# Fitting an antibody to a loop-rich site on Q39962

This site on the protein with UniProt accession Q39962 posed a mixed chemical problem. Its strands presented aromatic rings and arginines, while its loops offered both charges and exposed backbone. A binder had to cover the nonpolar patches without leaving polar groups unpaired.

Target: DPTDGFTEVPLTEDNFVIQKPYDKPLNDRYSYKNGIRRLWVYENDKPFKVGSPTRPRTEIRIKGHDYSSGVWQFEGQVHVPEGTSGVTVMQVFGAVNKATALQLRVYNGDLKSYKSNSVATDIYNKWLRVNVIHKVGKGEITVFINGQQKLVVNDDGPAEHYFKCGVYAAPDGSSNYMESRWKNIKLYKSDNK

Starting antibody Fv: VH: QVQLVQSGAEVKKPGASVKVSCKASGYTFTDYYYMAWVRQAPGQGLEWMGLIYPYGGSTWYAQKFQGRVTMTRDTSTSTVYMELSSLRSEDTAVYYCARGYYDEWFDLWGQGTLVTVSS VL: EIVLTQSPDFQSVTPKEKVTITCQASQSIGDYLLWYQQKPDQSPKLLIKYASESFSGVPSRFSGSGSGTDFTLTINSLEAEDAATYYCQQYDSYPDLTFGGGTKVEIK

In silico complex, binder last:
Amino acid sequence: DPTDGFTEVPLTEDNFVIQKPYDKPLNDRYSYKNGIRRLWVYENDKPFKVGSPTRPRTEIRIKGHDYSSGVWQFEGQVHVPEGTSGVTVMQVFGAVNKATALQLRVYNGDLKSYKSNSVATDIYNKWLRVNVIHKVGKGEITVFINGQQKLVVNDDGPAEHYFKCGVYAAPDGSSNYMESRWKNIKLYKSDNK
Amino acid sequence: QVQLVQSGAEVKKPGASVKVSCKASGYTFTDYYYMAWVRQAPGQGLEWMGLIYPYGGSTWYAQKFQGRVTMTRDTSTSTVYMELSSLRSEDTAVYYCARGYYDEWFDLWGQGTLVTVSS
Amino acid sequence: EIVLTQSPDFQSVTPKEKVTITCQASQSIGDYLLWYQQKPDQSPKLLIKYASESFSGVPSRFSGSGSGTDFTLTINSLEAEDAATYYCQQYDSYPDLTFGGGTKVEIK
């Protein structure tokens, strides 16, 4: 199991900061019911910050546990409804040569690293368990889907890092409506390198 | 090496213009970063001037500098430029470029360019 | 435009003593506040993000607090190398990511 050898880092609601279109009240883009966090956004929504050139998003920014060393793991279960495409649903923020070390994006029912490496196919309308292990000392990120290792990539060098999940419209185009649902979001840390 | 290297010091007369360059290296210039300009007059604090988004070339200027500042970029050389016109003695300052993550902080600063405006 | 007012402008402090610097925003910026350290003839160096979260490599004697409009940077035991000018900056609302006026800290 990808969590073997890891210790859970407790999270409270204070750690789940929602980044959303700046002009929308929270409940217009986010809900948390029965253990399920629903995050959605429209292609023509405003960016997160006033005046920002970035694409629209509604994302959970896991706050309070930014890291630049060690071995860290994000875990969560994601459900993406059919019709959502051109969207980042999970990311590892921070790299030397770009803003992020990893983006897991959905394109027409396929989960990919950015636009290239396939991680899973036929993902619509079902729950997937996602585990992402970042070994900062090795510069390495490993992605697991339903407990199976699917991808190993380089993290593109050292930075301040953190995990995010939700929906973030991709720069190359997106569906008009984007939604992901998340449950059982957990953070883990290991002293092993 | 990820770095920002700025053009050398300049001496200008009132009413002239100055164009300071900031060359980025060691990273993908147009990918999810913006470039800001900040100045600091001798013995004074840091003053925000504005930013440019290299991906699309869009610019946002601080209200104080509207009409006098122009920021441009050249993606082929990974360089941003800040041009300040109608110079006055109070524009004497060190001018810094700084790289920022979209919607986050500035993680990399250039070495600064001294611009002296004297009659 | 969001105005950040730092206080005091200047402090001369005995080594090992506590330094407290305040920054007040003219409107709420949540916790989107940065603290910088700048030594003479150097570019600014980031210390704190999100008002209270230290960057890697920043000594533990530095801490930040506050949200909304009132923020504090604390150096709980001043070291000789901490003699510098400290700035706050807001990054909540673009394009005017304004700075505070600065606080110069000297060793007494």

All structures and outcomes were computed, and none was confirmed by experiment. Numbering runs sequentially along each chain. Antibody residues are marked heavy or light, and the parent sequence means the best design so far.

## 1. Heavy A36H and Y55S

Together, heavy A36H and Y55S were predicted to be strongly deleterious. Neither original residue had steady target contact, and the variant could not be placed reliably, so contacts did not explain the loss.

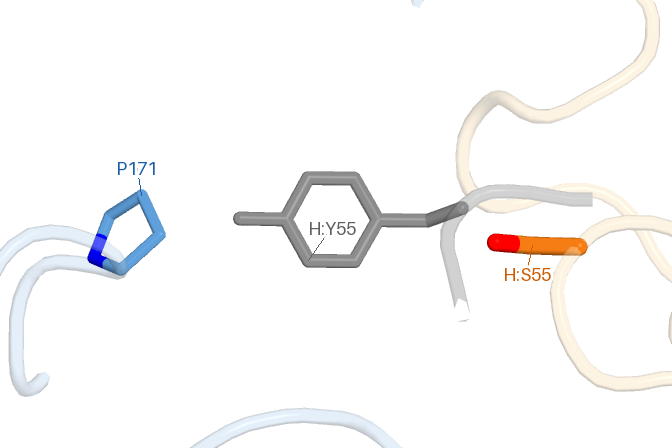
Heavy Y55S near target P171, with the old side chain gray, the new one orange and the target blue. Each close-up shows one of several predicted models, with close polar atoms joined by dashes; the text counts only contacts that most of the models share.

## 2. Heavy P54T, Y55G and G56S

The swaps heavy P54T, Y55G and G56S were predicted to be neutral. This stretch of CDR-H2 held no lasting contact before or after, which may explain its tolerance.

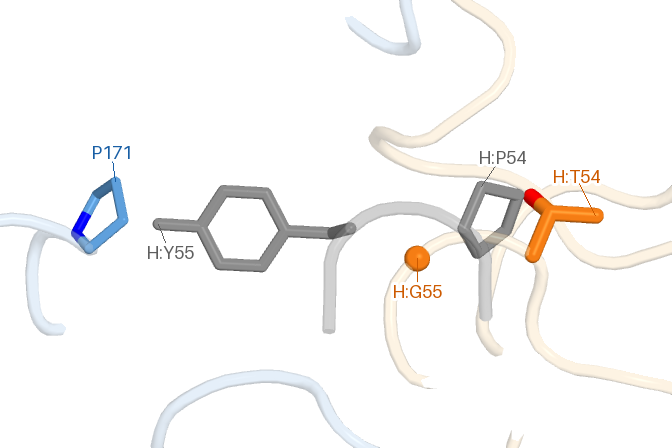
Heavy Y55G and P54T with target P171.

## 3. Heavy Y53W and Y55S

Pairing heavy Y53W with Y55S left predicted stability essentially unchanged. The larger ring kept the packing against target P53 and also reached S52, while light Y50 lost its hydrogen bond to target R61.

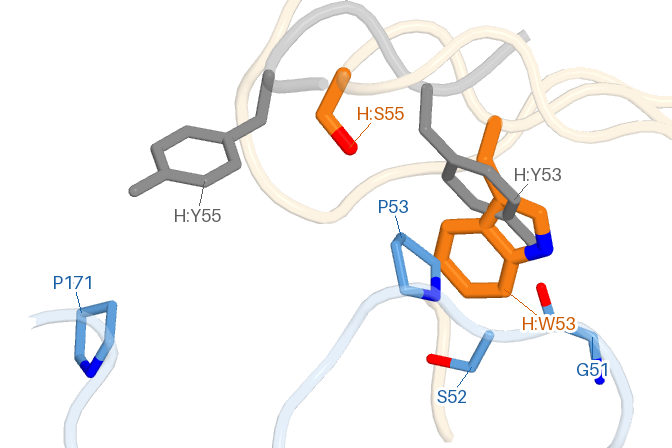
Heavy Y53W and Y55S with target G51, S52, P53 and P171.

## 4. Heavy Y55S and Y102F

Heavy Y55S with Y102F was predicted to stabilize the complex slightly, and both entered the parent sequence. Without its hydroxyl, heavy 102 in CDR-H3 no longer rested on target T54, and heavy 55 still lacked a steady partner. The contacts left this small gain unexplained.

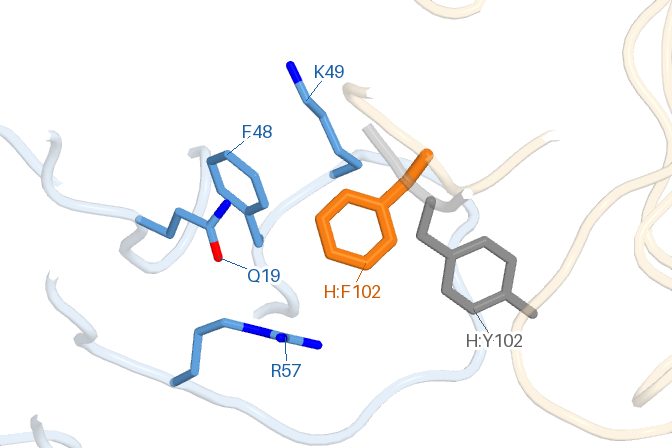
Heavy Y102F, overlaid on the new pose, with target Q19, F48, K49 and R57.

## 5. Heavy G100D and F102Y

Heavy G100D and F102Y were predicted to destabilize the complex severely. Neither position had been steadily engaged, and no trustworthy pose emerged. Since the starting design accommodated heavy Y102, the aspartate was the likelier cause, perhaps adding bulk and charge where the loop needed glycine.

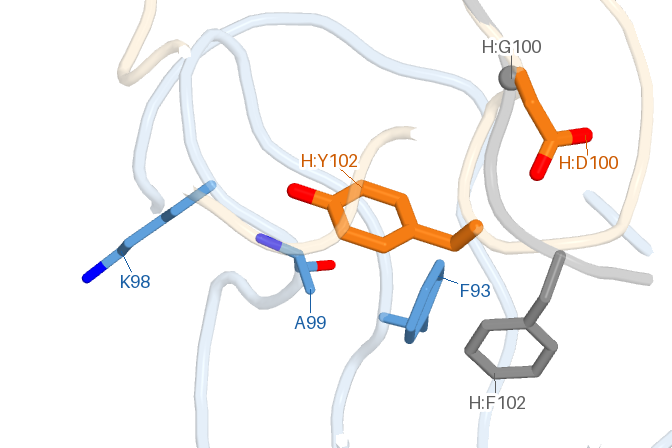
Heavy F102Y and G100D, overlaid on the new pose, with target F93, K98 and A99.

## 6. Heavy S55W and S58N

For heavy S55W and S58N, the prediction was neutral. Neither CDR-H2 serine had a persistent target partner, and the larger replacements found none.

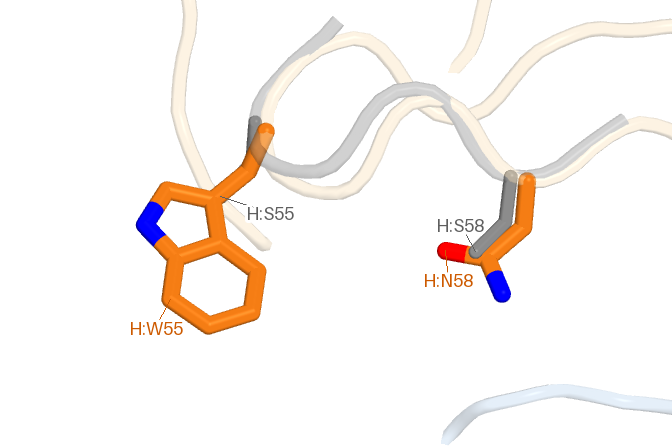
Heavy S55W and S58N, overlaid on the new pose, with no target residue close enough to draw.

## 7. Heavy F102Y and light Y91W

Combining heavy F102Y with light Y91W was predicted to make little difference. The tyrosine gained packing against target P53 and T54, while the CDR-L3 tryptophan only grazed target K49.

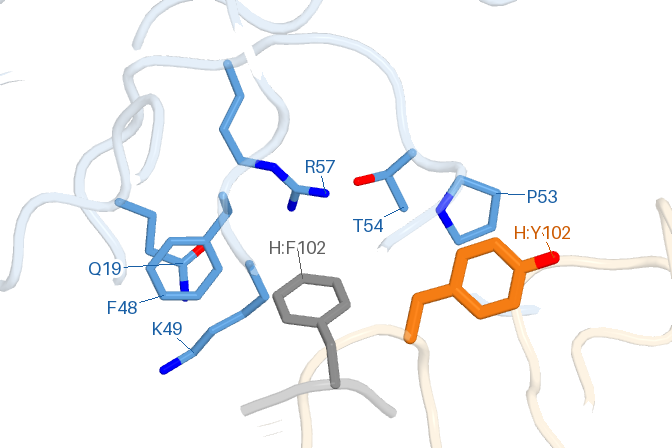
Heavy F102Y with target Q19, F48, K49, P53, T54 and R57.

## 8. Heavy F102W, W105Y and L108Y

Heavy F102W, W105Y and L108Y were predicted to be beneficial and were carried forward. Where phenylalanine had lacked steady contact, heavy W102 lay against target F48, K49, T54 and R57 and hydrogen-bonded to S52. Heavy 105 remained marginal and heavy 108 unengaged. The broad indole, with its NH donor, plausibly supplied the gain, though this step did not isolate it.

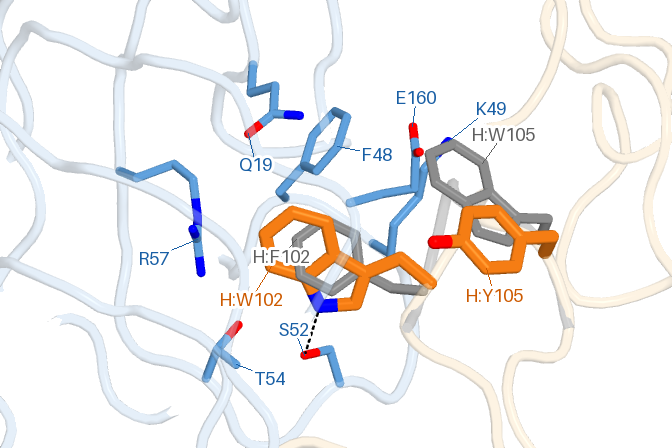
Heavy F102W and W105Y with target F48, K49, S52, T54, R57 and E160.

## 9. Heavy W102Y, Y105F and Y108L

Heavy W102Y, Y105F and Y108L were predicted to destabilize the complex. Heavy Y102 met only target P53 and T54, giving up the indole's wider packing and hydrogen bond. Heavy 105 lost its faint touch on target E160, and heavy 108 stayed uninvolved. Reduced coverage was a reasonable explanation.

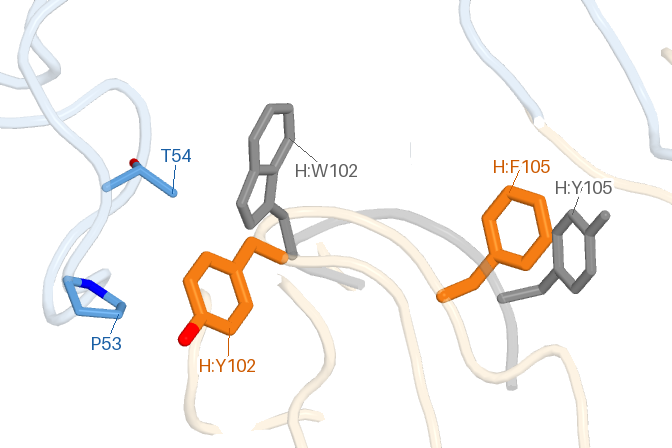
Heavy W102Y and Y105F, overlaid on the new pose, with target P53 and T54.

## 10. Heavy Y27F, T30S, W102Y, Y105W and Y108L

As a group, heavy Y27F, T30S, W102Y, Y105W and Y108L were predicted to stabilize the complex, giving a new parent sequence. The pose shifted. In CDR-H1, heavy S30 gained a hydrogen bond to the backbone of target N97, while heavy 27 went from packing against that residue to skimming it and target V96.

Heavy 102 again narrowed to target P53 and T54, but heavy W105 now lay against target F93, E160 and Y162, a partly aromatic patch suited to a large ring. The contrast with step 9 pointed to heavy 27, 30 and 105 without separating them.

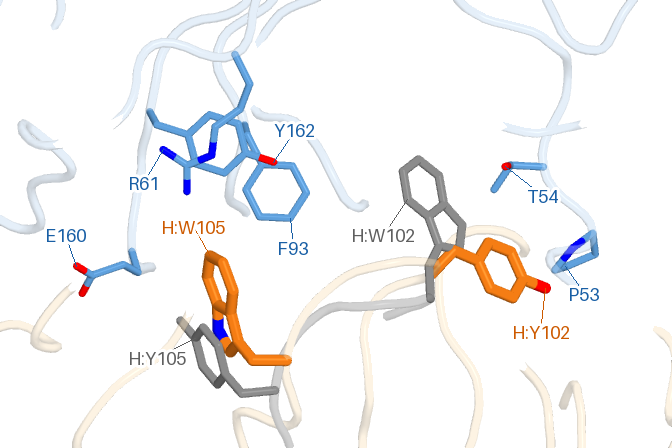
Heavy W102Y and Y105W, overlaid on the new pose, with target P53, T54, R61, F93, E160 and Y162.

## 11. Heavy F27Y, S30T and W105Y

Heavy F27Y, S30T and W105Y were predicted to be highly deleterious. Heavy Y27 regained packing on target N97, but heavy T30 lost the backbone hydrogen bond. Heavy Y105 let go of target F93 and Y162 and merely brushed E160. Any of the swaps could have contributed.

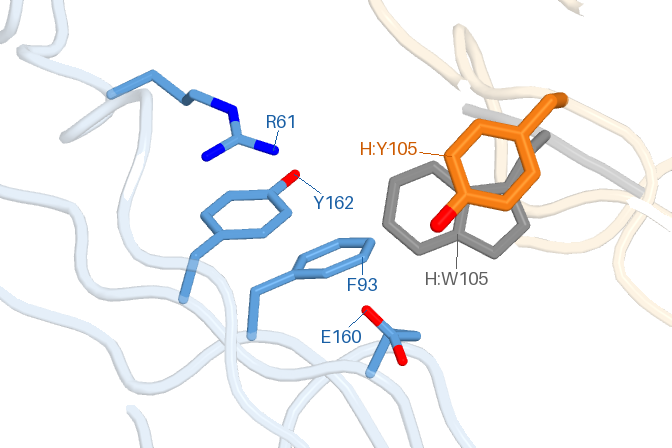
Heavy W105Y with target R61, F93, E160 and Y162.

## 12. Heavy Y33W and light S56R

Heavy Y33W plus light S56R came out neutral in the prediction. The tryptophan extended packing from target N97 to K98. In CDR-L2, arginine traded serine's hydrogen bonds to target S68 and E160 for packing on S68, A159 and E160 and a backbone hydrogen bond to E160, apparently with no net benefit.

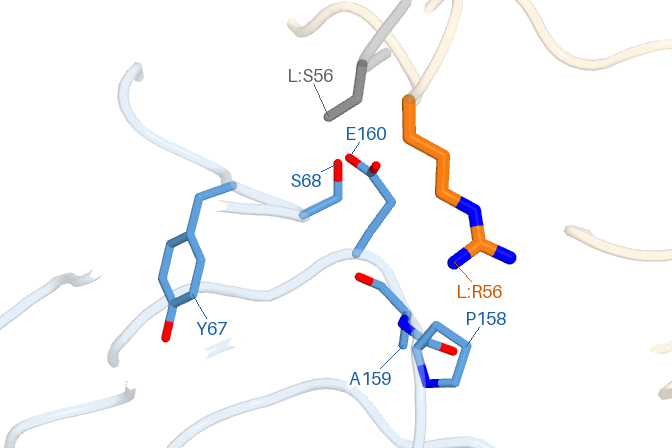
Light S56R with target Y67, S68, P158, A159 and E160.

## 13. Heavy F27Y and Y33W

With heavy F27Y and Y33W, the complex was predicted to be greatly destabilized. Heavy 27 still only skimmed the target, while heavy W33 hydrogen-bonded to the backbone of target N97 and leaned on K98. The pose moved, and heavy Y101 lost its bond to the backbone of target A95. Since step 12 tolerated heavy Y33W, the added hydroxyl at heavy 27, alone or in combination, was the likelier cause.

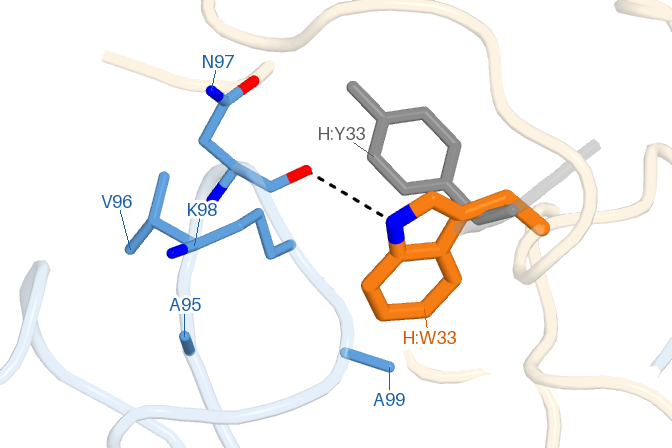
Heavy Y33W with target A95, V96, N97, K98 and A99.

## 14. Light S56R

Alone, light S56R was predicted to be neutral. Packing on target S68 and E160 and a backbone hydrogen bond again replaced serine's bonds. Despite the opposite charges, no salt bridge formed between the arginine and target E160.

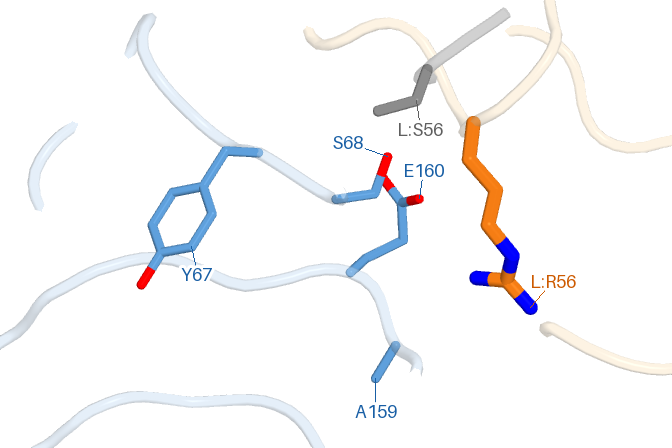
Light S56R with target Y67, S68, A159 and E160.

## 15. Heavy F27Y and S30T, light E53T

Heavy F27Y and S30T with light E53T were predicted to destabilize the complex sharply. Heavy 27 stayed peripheral, and heavy T30 again lost the bond to target N97. Light T53 removed a like-charge pairing with target D66 but forfeited hydrogen bonds to the backbone of target G64 and D66. The individual costs remained unresolved.

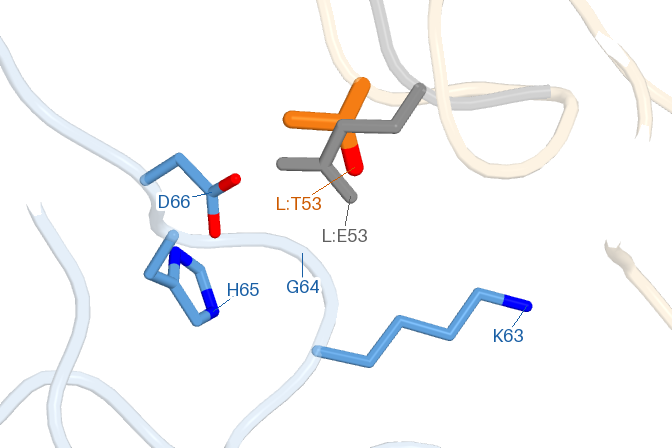
Light E53T with target K63, G64, H65 and D66.

## What the predictions favored

The best design came from step 10 and differed from the start by heavy Y27F, T30S and Y55S. Its complex was predicted to be far more stable, with moderate confidence in the interface.

Final sequence: VH: QVQLVQSGAEVKKPGASVKVSCKASGFTFSDYYYMAWVRQAPGQGLEWMGLIYPSGGSTWYAQKFQGRVTMTRDTSTSTVYMELSSLRSEDTAVYYCARGYYDEWFDLWGQGTLVTVSS VL: EIVLTQSPDFQSVTPKEKVTITCQASQSIGDYLLWYQQKPDQSPKLLIKYASESFSGVPSRFSGSGSGTDFTLTINSLEAEDAATYYCQQYDSYPDLTFGGGTKVEIK

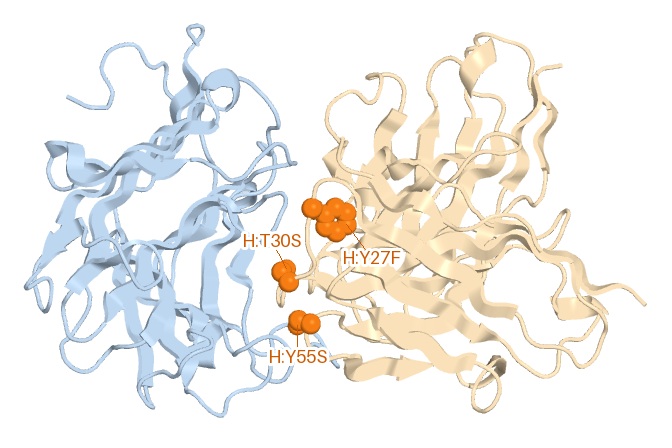
The final complex, with the target pale blue, the antibody pale orange and side chains differing from the start as orange spheres.

The predictions favored an aromatic and acidic CDR-H3. Heavy Y101, E104 and W105 covered the patch around target F93 and Y162, and heavy D103 paired with target R57. Heavy 102 accepted several aromatics, depending on context. Light D31 and K49 supplied complementary charges to target K63 and to target D66 and E160, respectively.

Beside target N97, the favored combination was phenylalanine at heavy 27 and a small hydrogen-bonding serine at heavy 30. Extra bulk in CDR-H2 or at light 56 brought no predicted gain. The swaps to avoid, although each was tested only alongside others, were heavy F27Y, S30T, A36H and G100D, and a smaller ring at heavy 105 when heavy 102 was tyrosine.